Side-chain edits to a nanobody against a bacterial GIY-YIG domain-containing protein

The target was a bacterial protein containing a GIY-YIG domain, a fold found in many nucleases. The binding site spanned an exposed strand surface and the helices and loops near the end of the chain. The binder was a 112-residue nanobody, numbered sequentially rather than by an antibody scheme. All structures were computed, as was every judgement that an edit strengthened, weakened or maintained binding; nothing was measured.

Target sequence: MARGGYTYIMTNKAHGVLYIGVTANLAARVLQHRNGTGSTFCKRYGLTCLVLVEPHDDMTLAIARKKALKVWKREWKIRLIEGSNPDWRDLSDLIA

Starting nanobody: EVQLVESGGGLVQAGGSLRLSCVASGISISKTLLAWYRQPPGNERDWVATIYRSTTSYADSVKGRFTVSRDNAKNTLYLQMNSLEPEDTATYYCWDLAHAIWGQGTLVTVSS

Here is the predicted structure of the unmutated complex.
């Protein structure tokens, strides 16, 4: 079982404000976002919906992916989300 | 304990078909997002397909050739791979978002 990192995207609604994050512990980080302690940006804009999760073999890979995604056009990030989560479902409800 | 076990890999000629299985224990596959990833030799794992509730999604490289499905009664995720190409050669893994766990992988080799 690989230990690694996660690149993820939070939003407030379909086609809403997007926040790209990384974490080694997805469950803990999502809880922080839902409680308003995860990011001042996410708290300010009410970004509580987890809409994309990308697992990686380690945090170095996850960080590199975040850096790449941050320079993508908004339309490309939306297509990425919709490619795996076309309904913009909040995936945080699934995390054990 | 939650476990995922992939099977069904093997050697297949280009243009052929193969069906992979991922049997889950300790969880109900109907309550999570399940995905297939693949790791070509010497490369990172790449996303292949996702199934969540009634929605399926595919990487562009496999659309129209691969189909993900599940059988809740058997607690099993499937990947039907058609029109296989040498570039599909990889170890295929299933992944459960809810528990952040992987299976052990099953090797698919596509020869020309």
């Amino acid at each position: 079982m690989a230990r690694g990192g996660y690149t993820y995207i939070m939003t407030n609604k379909a086609h809403g404000v997007l926040y790209i994050g990384v974490t080694a512990n997805l469950a803990a980080r999502v809880l922080q976002h839902r409680n308003g302690t995860g990011s001042t940006f996410c708290k300010r804009y009410g970004l509580t919906c987890l809409v994309l999760v990308e697992p990686h073999d380690d945090m170095t890979l996850a960080i590199a992916r975040k850096k790449a995604l941050k320079v993508w056009k908004r339309e490309w990030k939306i297509r990425l989300i919709e490619g795996s989560n076309p309904d913009w479902r909040d995936l945080s409800d699934l995390i054990a | 304990e939650v476990q995922l076990v992939e099977s069904g890999g093997g050697l297949v000629q280009a243009g052929g078909s193969l069906r992979l299985s991922c049997v889950a224990s300790g969880i109900s596959i109907s309550k999570t997002l399940l995905a297939w990833y693949r790791q070509p030799p010497g490369n990172e794992r790449d996303w292949v397909a996702t199934i969540y509730r009634s929605t399926t999604s595919y990487a562009d490289s496999v659309k129209g050739r691969f189909t993900v499905s599940r059988d809740n009664a058997k607690n099993t995720l499937y990947l039907q791979m058609n029109s296989l190409e040498p570039e599909d050669t990889a170890t295929y893994y299933c992944w459960d978002l809810a528990h952040a766990i992987w299976g052990q992988g099953t090797l698919v080799t596509v020869s020309s």

In the starting model, nanobody framework residues Y37 and W102 lay against target P55, and framework E44 met target L61. Framework R45 formed a salt bridge with target D57. CDR2 covered the target stretch from G83 to R89, while CDR3 reached target V53, P55, L91 and A96. Each variant was made from, and compared with, the best design up to that point, called the parent sequence.

Variant 1. With Y52Q in CDR2 and L97T in CDR3, predicted affinity fell sharply. In the parent, nanobody Y52 rested on target R89 and L94, and nanobody L97 on target V53 and L91. The variant could not be placed reliably on the target. Both edits put smaller, polar side chains against largely nonpolar surfaces, a plausible cause, although their effects could not be separated. The parent sequence was retained.

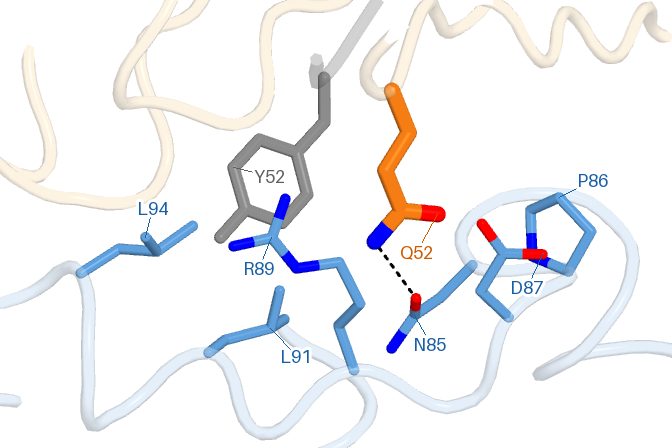
Y52Q near target R89, L91 and L94, with the old side chain in gray, the new one in orange and target residues in blue. In every panel, a dashed line is a polar contact in that particular model; the discussion ignores those that don't recur across predictions.

Variant 2. The CDR3 edit W95I made predicted binding much weaker. The nanobody's tryptophan had covered V53 and P55 on the target strand, and no dependable binding geometry emerged without it. Isoleucine is also hydrophobic, so the loss probably reflected the size and flat shape of the indole ring. The edit was dropped.

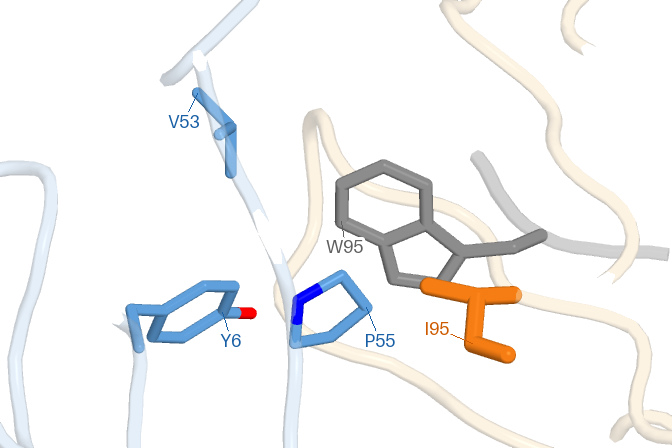
W95I shown with target Y6, V53 and P55.

Variant 3. After L33F in CDR1, predicted binding was essentially unchanged. The leucine had only grazed target L91 and L94, whereas phenylalanine made fuller contact with both, and nanobody W47 gained contact with target G83. However, hydrogen bonds were lost from nanobody S57 to the target G83 backbone and between the backbones of nanobody A98 and target A96. These losses may have offset the added packing, and the parent sequence stayed as it was.

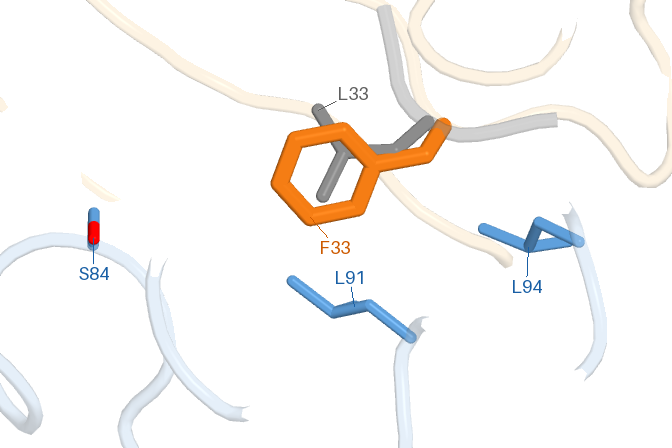
L33F shown with target S84, L91 and L94.

Variant 4. When T32A in CDR1 was combined with Y52R in CDR2, the modelled interface deteriorated severely. Nanobody T32 had made only marginal contact with target L94, while Y52 had lain against both R89 and L94 of the target. No reliable complex was obtained. An arginine at position 52 would add positive charge beside target R89, already close to nanobody R53, so repulsion was a possible cause, but T32A may also have contributed. Neither edit was kept.

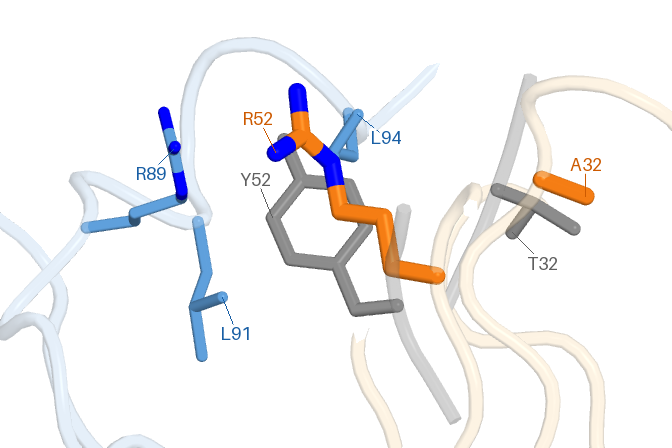
Y52R and T32A shown with target R89, L91 and L94.

Variant 5. L97F, in CDR3, sent computed binding far down. The nanobody's leucine had fitted against target V53 and L91, and the phenylalanine variant had no well-defined position on the target. Since the side chain remained nonpolar, the larger, rigid ring was probably a poor match for the available space. The parent sequence kept L97.

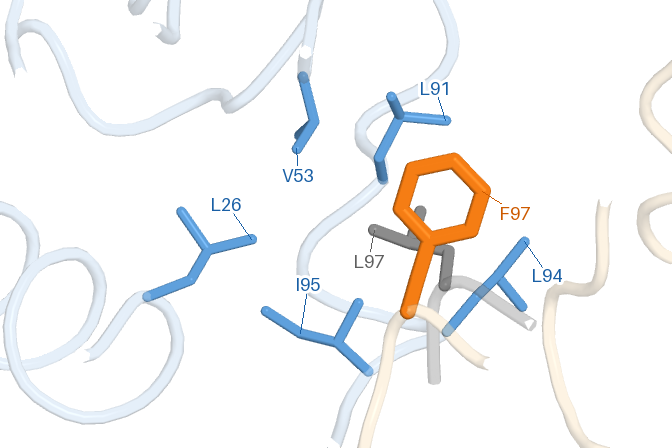
L97F shown with target L26, V53, L91, L94 and I95.

Variant 6. For the CDR3 pair L97M and A100V, predicted binding was greatly reduced. Nanobody L97 had engaged target V53 and L91, while A100 had only skimmed target M1 and Y6. The model gave no trustworthy arrangement from which to read new contacts. Flexible methionine may not have reproduced the fit of branched leucine, but an effect of the valine could not be excluded. Both edits were discarded.

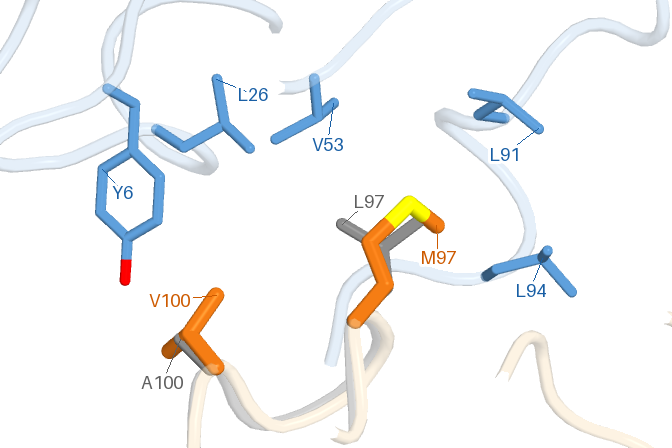
L97M and A100V shown with target Y6, L26, V53, L91 and L94.

Variant 7. The CDR1 edit L33I produced a large fall in predicted affinity. Nanobody L33 had been in only slight contact with target L91 and L94, yet its isomer left the complex without a reliable geometry. The contacts did not explain this. Because phenylalanine had been tolerated, branching next to the backbone was a more likely difficulty than bulk. The edit was not adopted.

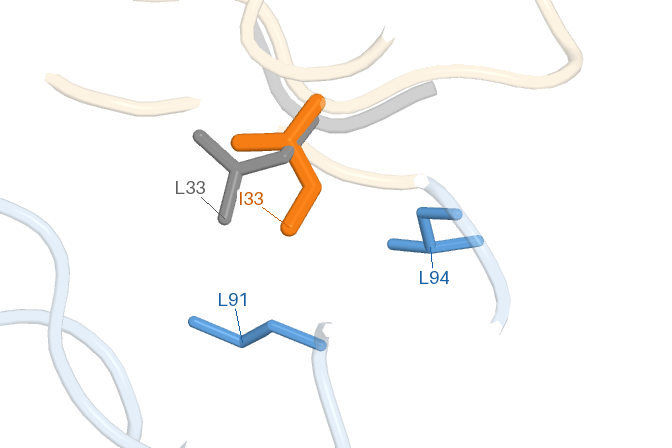
L33I shown with target L91 and L94.

Variant 8. With H99Y in CDR3, the modelled interface improved. Tyrosine lay against A96, the last residue of the target chain, as histidine had done. Nearby, nanobody L97 gained contact with target L94. The larger ring may have covered the end of the chain better or helped settle CDR3 against the target's leucines. This variant became the parent sequence.

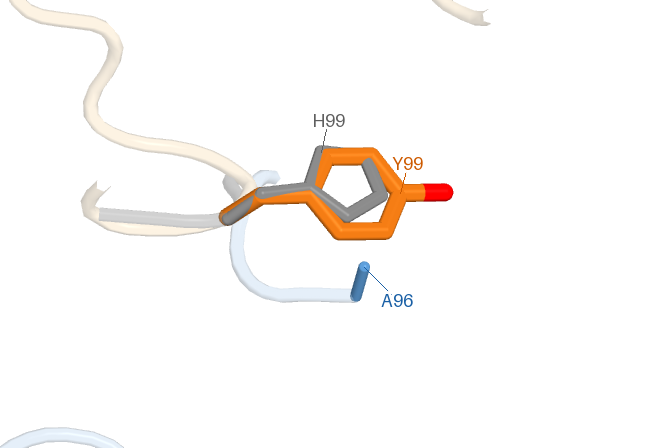
H99Y shown with target A96.

Variant 9. A98S, also in CDR3, made predicted binding stronger. The nanobody's alanine had formed a backbone-to-backbone hydrogen bond with target A96. Serine preserved it and added a hydrogen bond to the backbone of target L94, although nanobody W95 lost contact with target V53. A small hydroxyl group appeared well suited to the exposed backbone at the end of the target helix. The edit was carried forward alongside H99Y.

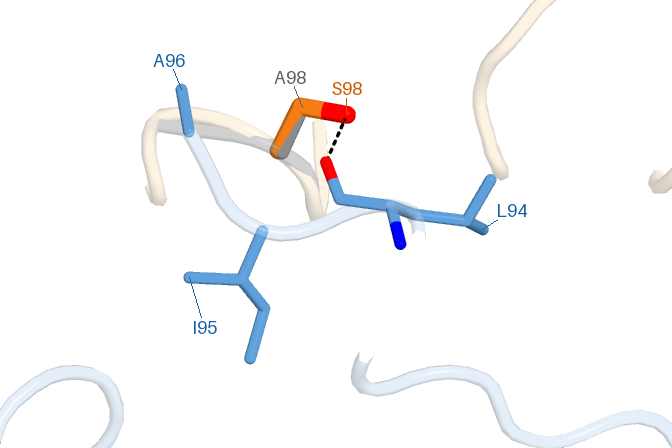
A98S shown with target L94, I95 and A96.

Variant 10. Y52V in CDR2 left computed binding about level. In this parent, the nanobody's tyrosine contacted target R89, L91 and L94, whereas valine only brushed R89 and L94. Elsewhere, nanobody W47 and S57 gained contact with target S84, and nanobody T55 formed a hydrogen bond to target D87. Closer contact along this target segment may have compensated for the missing ring. The parent sequence was not replaced.

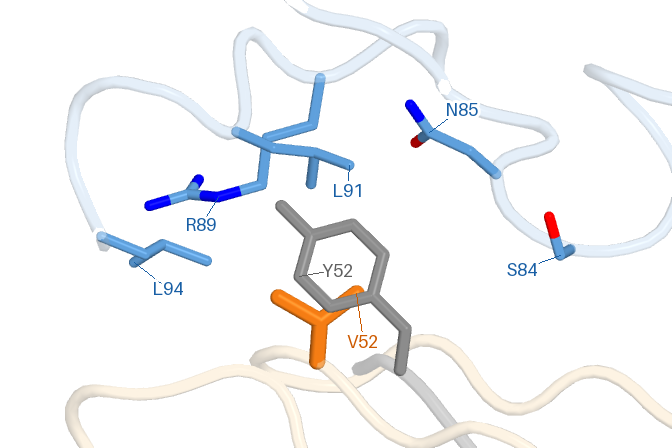
Y52V shown with target S84, N85, R89, L91 and L94.

Variant 11. With L33K in CDR1 and Y52Q in CDR2, predicted binding was far weaker. Nanobody L33 had rested on target L91, and Y52 on target R89, L91 and L94. The variant yielded no credible bound structure. Burying a charge and an amide against the target's leucines would be expected to be costly, though neither edit was tested alone. Both were set aside.

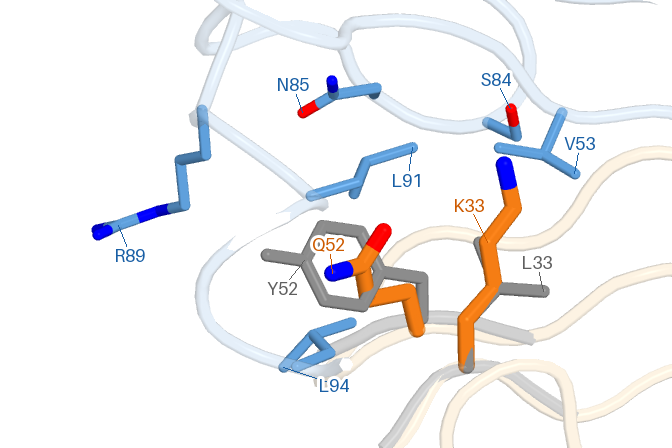
Y52Q and L33K, superimposed on the parent's pose, shown with target V53, S84, N85, R89, L91 and L94.

Variant 12. Following S98D in CDR3, computed binding went down steeply. Nanobody S98 had hydrogen-bonded to the backbone at target L94 and A96, and the aspartate variant could not be positioned with confidence. Aspartate normally cannot donate a side-chain hydrogen bond, and its negative charge was probably unfavorable near backbone carbonyls and the target's C-terminus. The parent sequence kept S98.

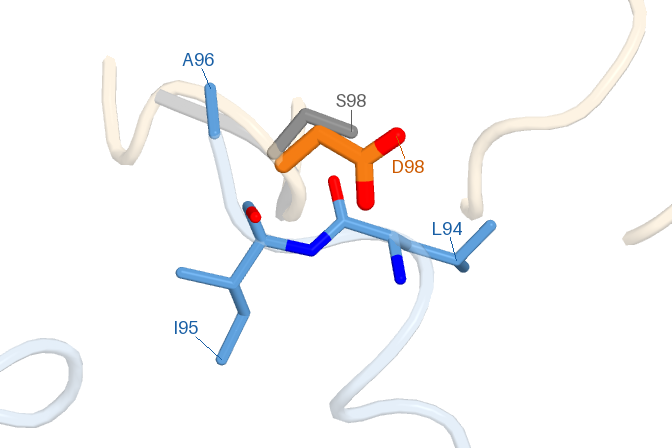
S98D, superimposed on the parent's pose, shown with target L94, I95 and A96.

Variant 13. S57N in CDR2 was paired with A100L in CDR3, and predicted affinity rose. Nanobody S57 had sat at the fringe of target G83 and S84, whereas asparagine made firmer contact with G83. Nanobody A100 had scarcely reached target Y6, but leucine lay against both Y6 and L26. Nanobody W95 also regained target V53. The longer nonpolar side chain plausibly filled unused hydrophobic space, but the gain could not be assigned to either edit alone. Both entered the parent sequence.

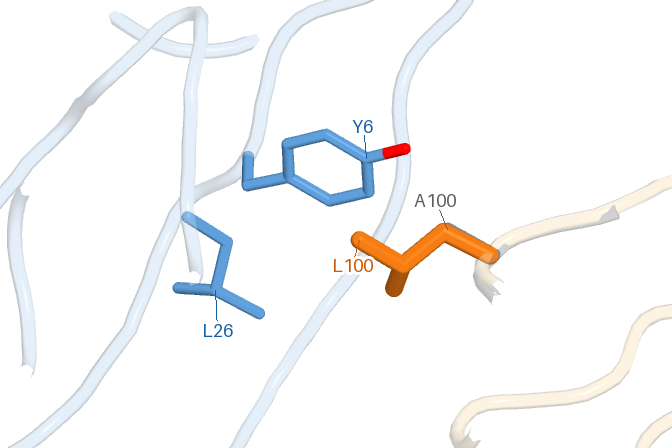
A100L shown with target Y6 and L26.

Variant 14. Predicted binding after the CDR2 edit T55V was effectively unchanged. Valine contacted target S84 and P86 just as the similarly shaped threonine had, and nanobody N57 gained a hydrogen bond to target S84. The threonine hydroxyl therefore seemed dispensable in this parent. The edit was not carried forward.

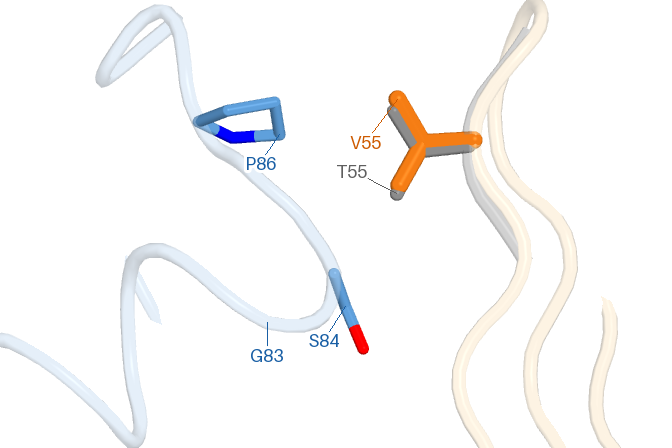
T55V shown with target G83, S84 and P86.

Variant 15. With N57Y in CDR2 and S98N in CDR3, the modelled interface deteriorated markedly. The new tyrosine met target S84 and P86 in place of G83. Nanobody N98 retained the hydrogen bonds to target L94 and A96 and also pressed against L94. Nanobody L33 and W47 gained contact with target L94 and S84, respectively, but nanobody T50, Y52 and R53 lost target S84, L91 and R89, respectively. One or both larger side chains may have displaced CDR2. The parent sequence was retained.

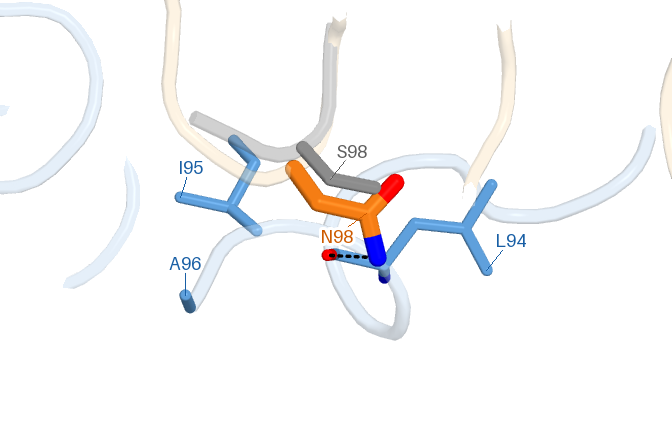
S98N shown with target L94, I95 and A96.

Variant 16. Y52V in CDR2, together with the reversion L100A in CDR3, lowered predicted affinity substantially. Nanobody Y52 had spanned target N85, R89, L91 and L94, while valine kept only a slight contact with L94. Alanine at position 100 still met target Y6 but no longer reached L26. Nanobody T50 and T55 also lost target S84, and nanobody L97 lost target L91. Y52V alone had been neutral in an earlier parent, so the fall may have come from the shorter residue at 100 or from thinning both regions at once. Neither edit was retained.

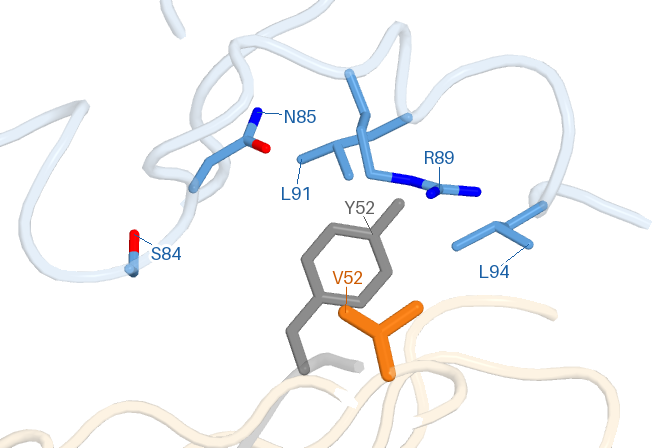
Y52V shown with target S84, N85, R89, L91 and L94.

Variant 17. For L33M in CDR1 with T55L in CDR2, predicted binding was strongly reduced. Methionine contacted target S84 and L91, where nanobody L33 had only lightly touched target L91 and L94. Leucine at position 55 kept target P86 but lost S84, and nanobody Y52 lost target L91. The longer side chains may have disturbed the seating of CDR2, although their individual roles were unresolved. The parent sequence stood.

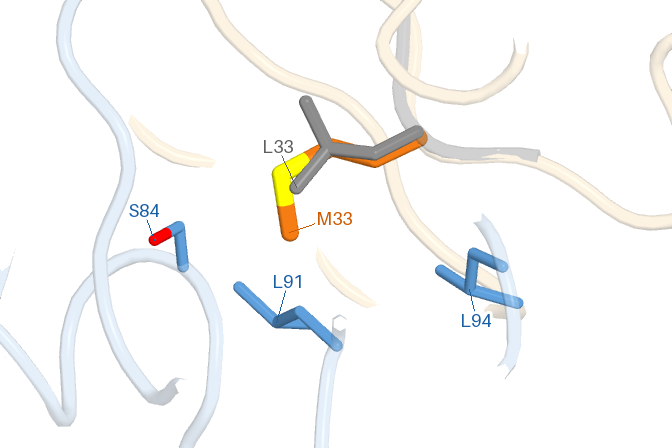
L33M shown with target S84, L91 and L94.

The best design overall was variant 13, carrying S57N, A98S, H99Y and A100L. Its predicted binding was much stronger than that of the starting nanobody, and its interface was modelled with confidence.

Final nanobody: EVQLVESGGGLVQAGGSLRLSCVASGISISKTLLAWYRQPPGNERDWVATIYRSTTNYADSVKGRFTVSRDNAKNTLYLQMNSLEPEDTATYYCWDLSYLIWGQGTLVTVSS

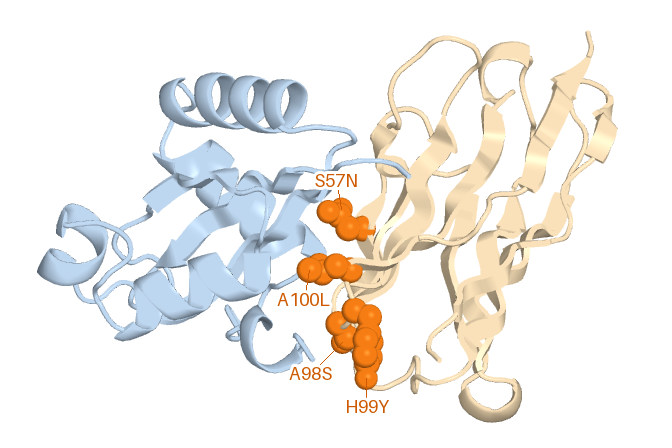
The final complex, with the target in pale blue, the nanobody in pale orange and side chains that differ from the start as orange spheres.

The predictions favored a closely fitted, mostly hydrophobic CDR3. This meant tryptophan at nanobody position 95 over target V53 and P55, and leucine at 97 against target V53, L91 and L94. Position 98 suited a small, neutral hydrogen-bond donor for the target L94 backbone, and position 99 suited tyrosine beside target A96. Leucine at 100, reaching target Y6 and L26, was favored jointly with asparagine at 57, against target G83.

Outside CDR3, the best model kept nanobody Y52 across target N85, R89, L91 and L94, though valine was tolerated in one background. Nanobody position 55 accepted threonine or valine against target S84 and P86, and position 33 accepted leucine or phenylalanine. The framework contacts with target P55, D57 and L61 persisted but were not tested by editing.

Among single edits, the predictions argued against isoleucine at nanobody positions 33 and 95, phenylalanine at 97 and aspartate at 98. Evidence from paired edits was less certain, but it disfavored polar or charged replacements at 33, 52 and 97, which face the target's leucines, and bulkier side chains at 55 and 57.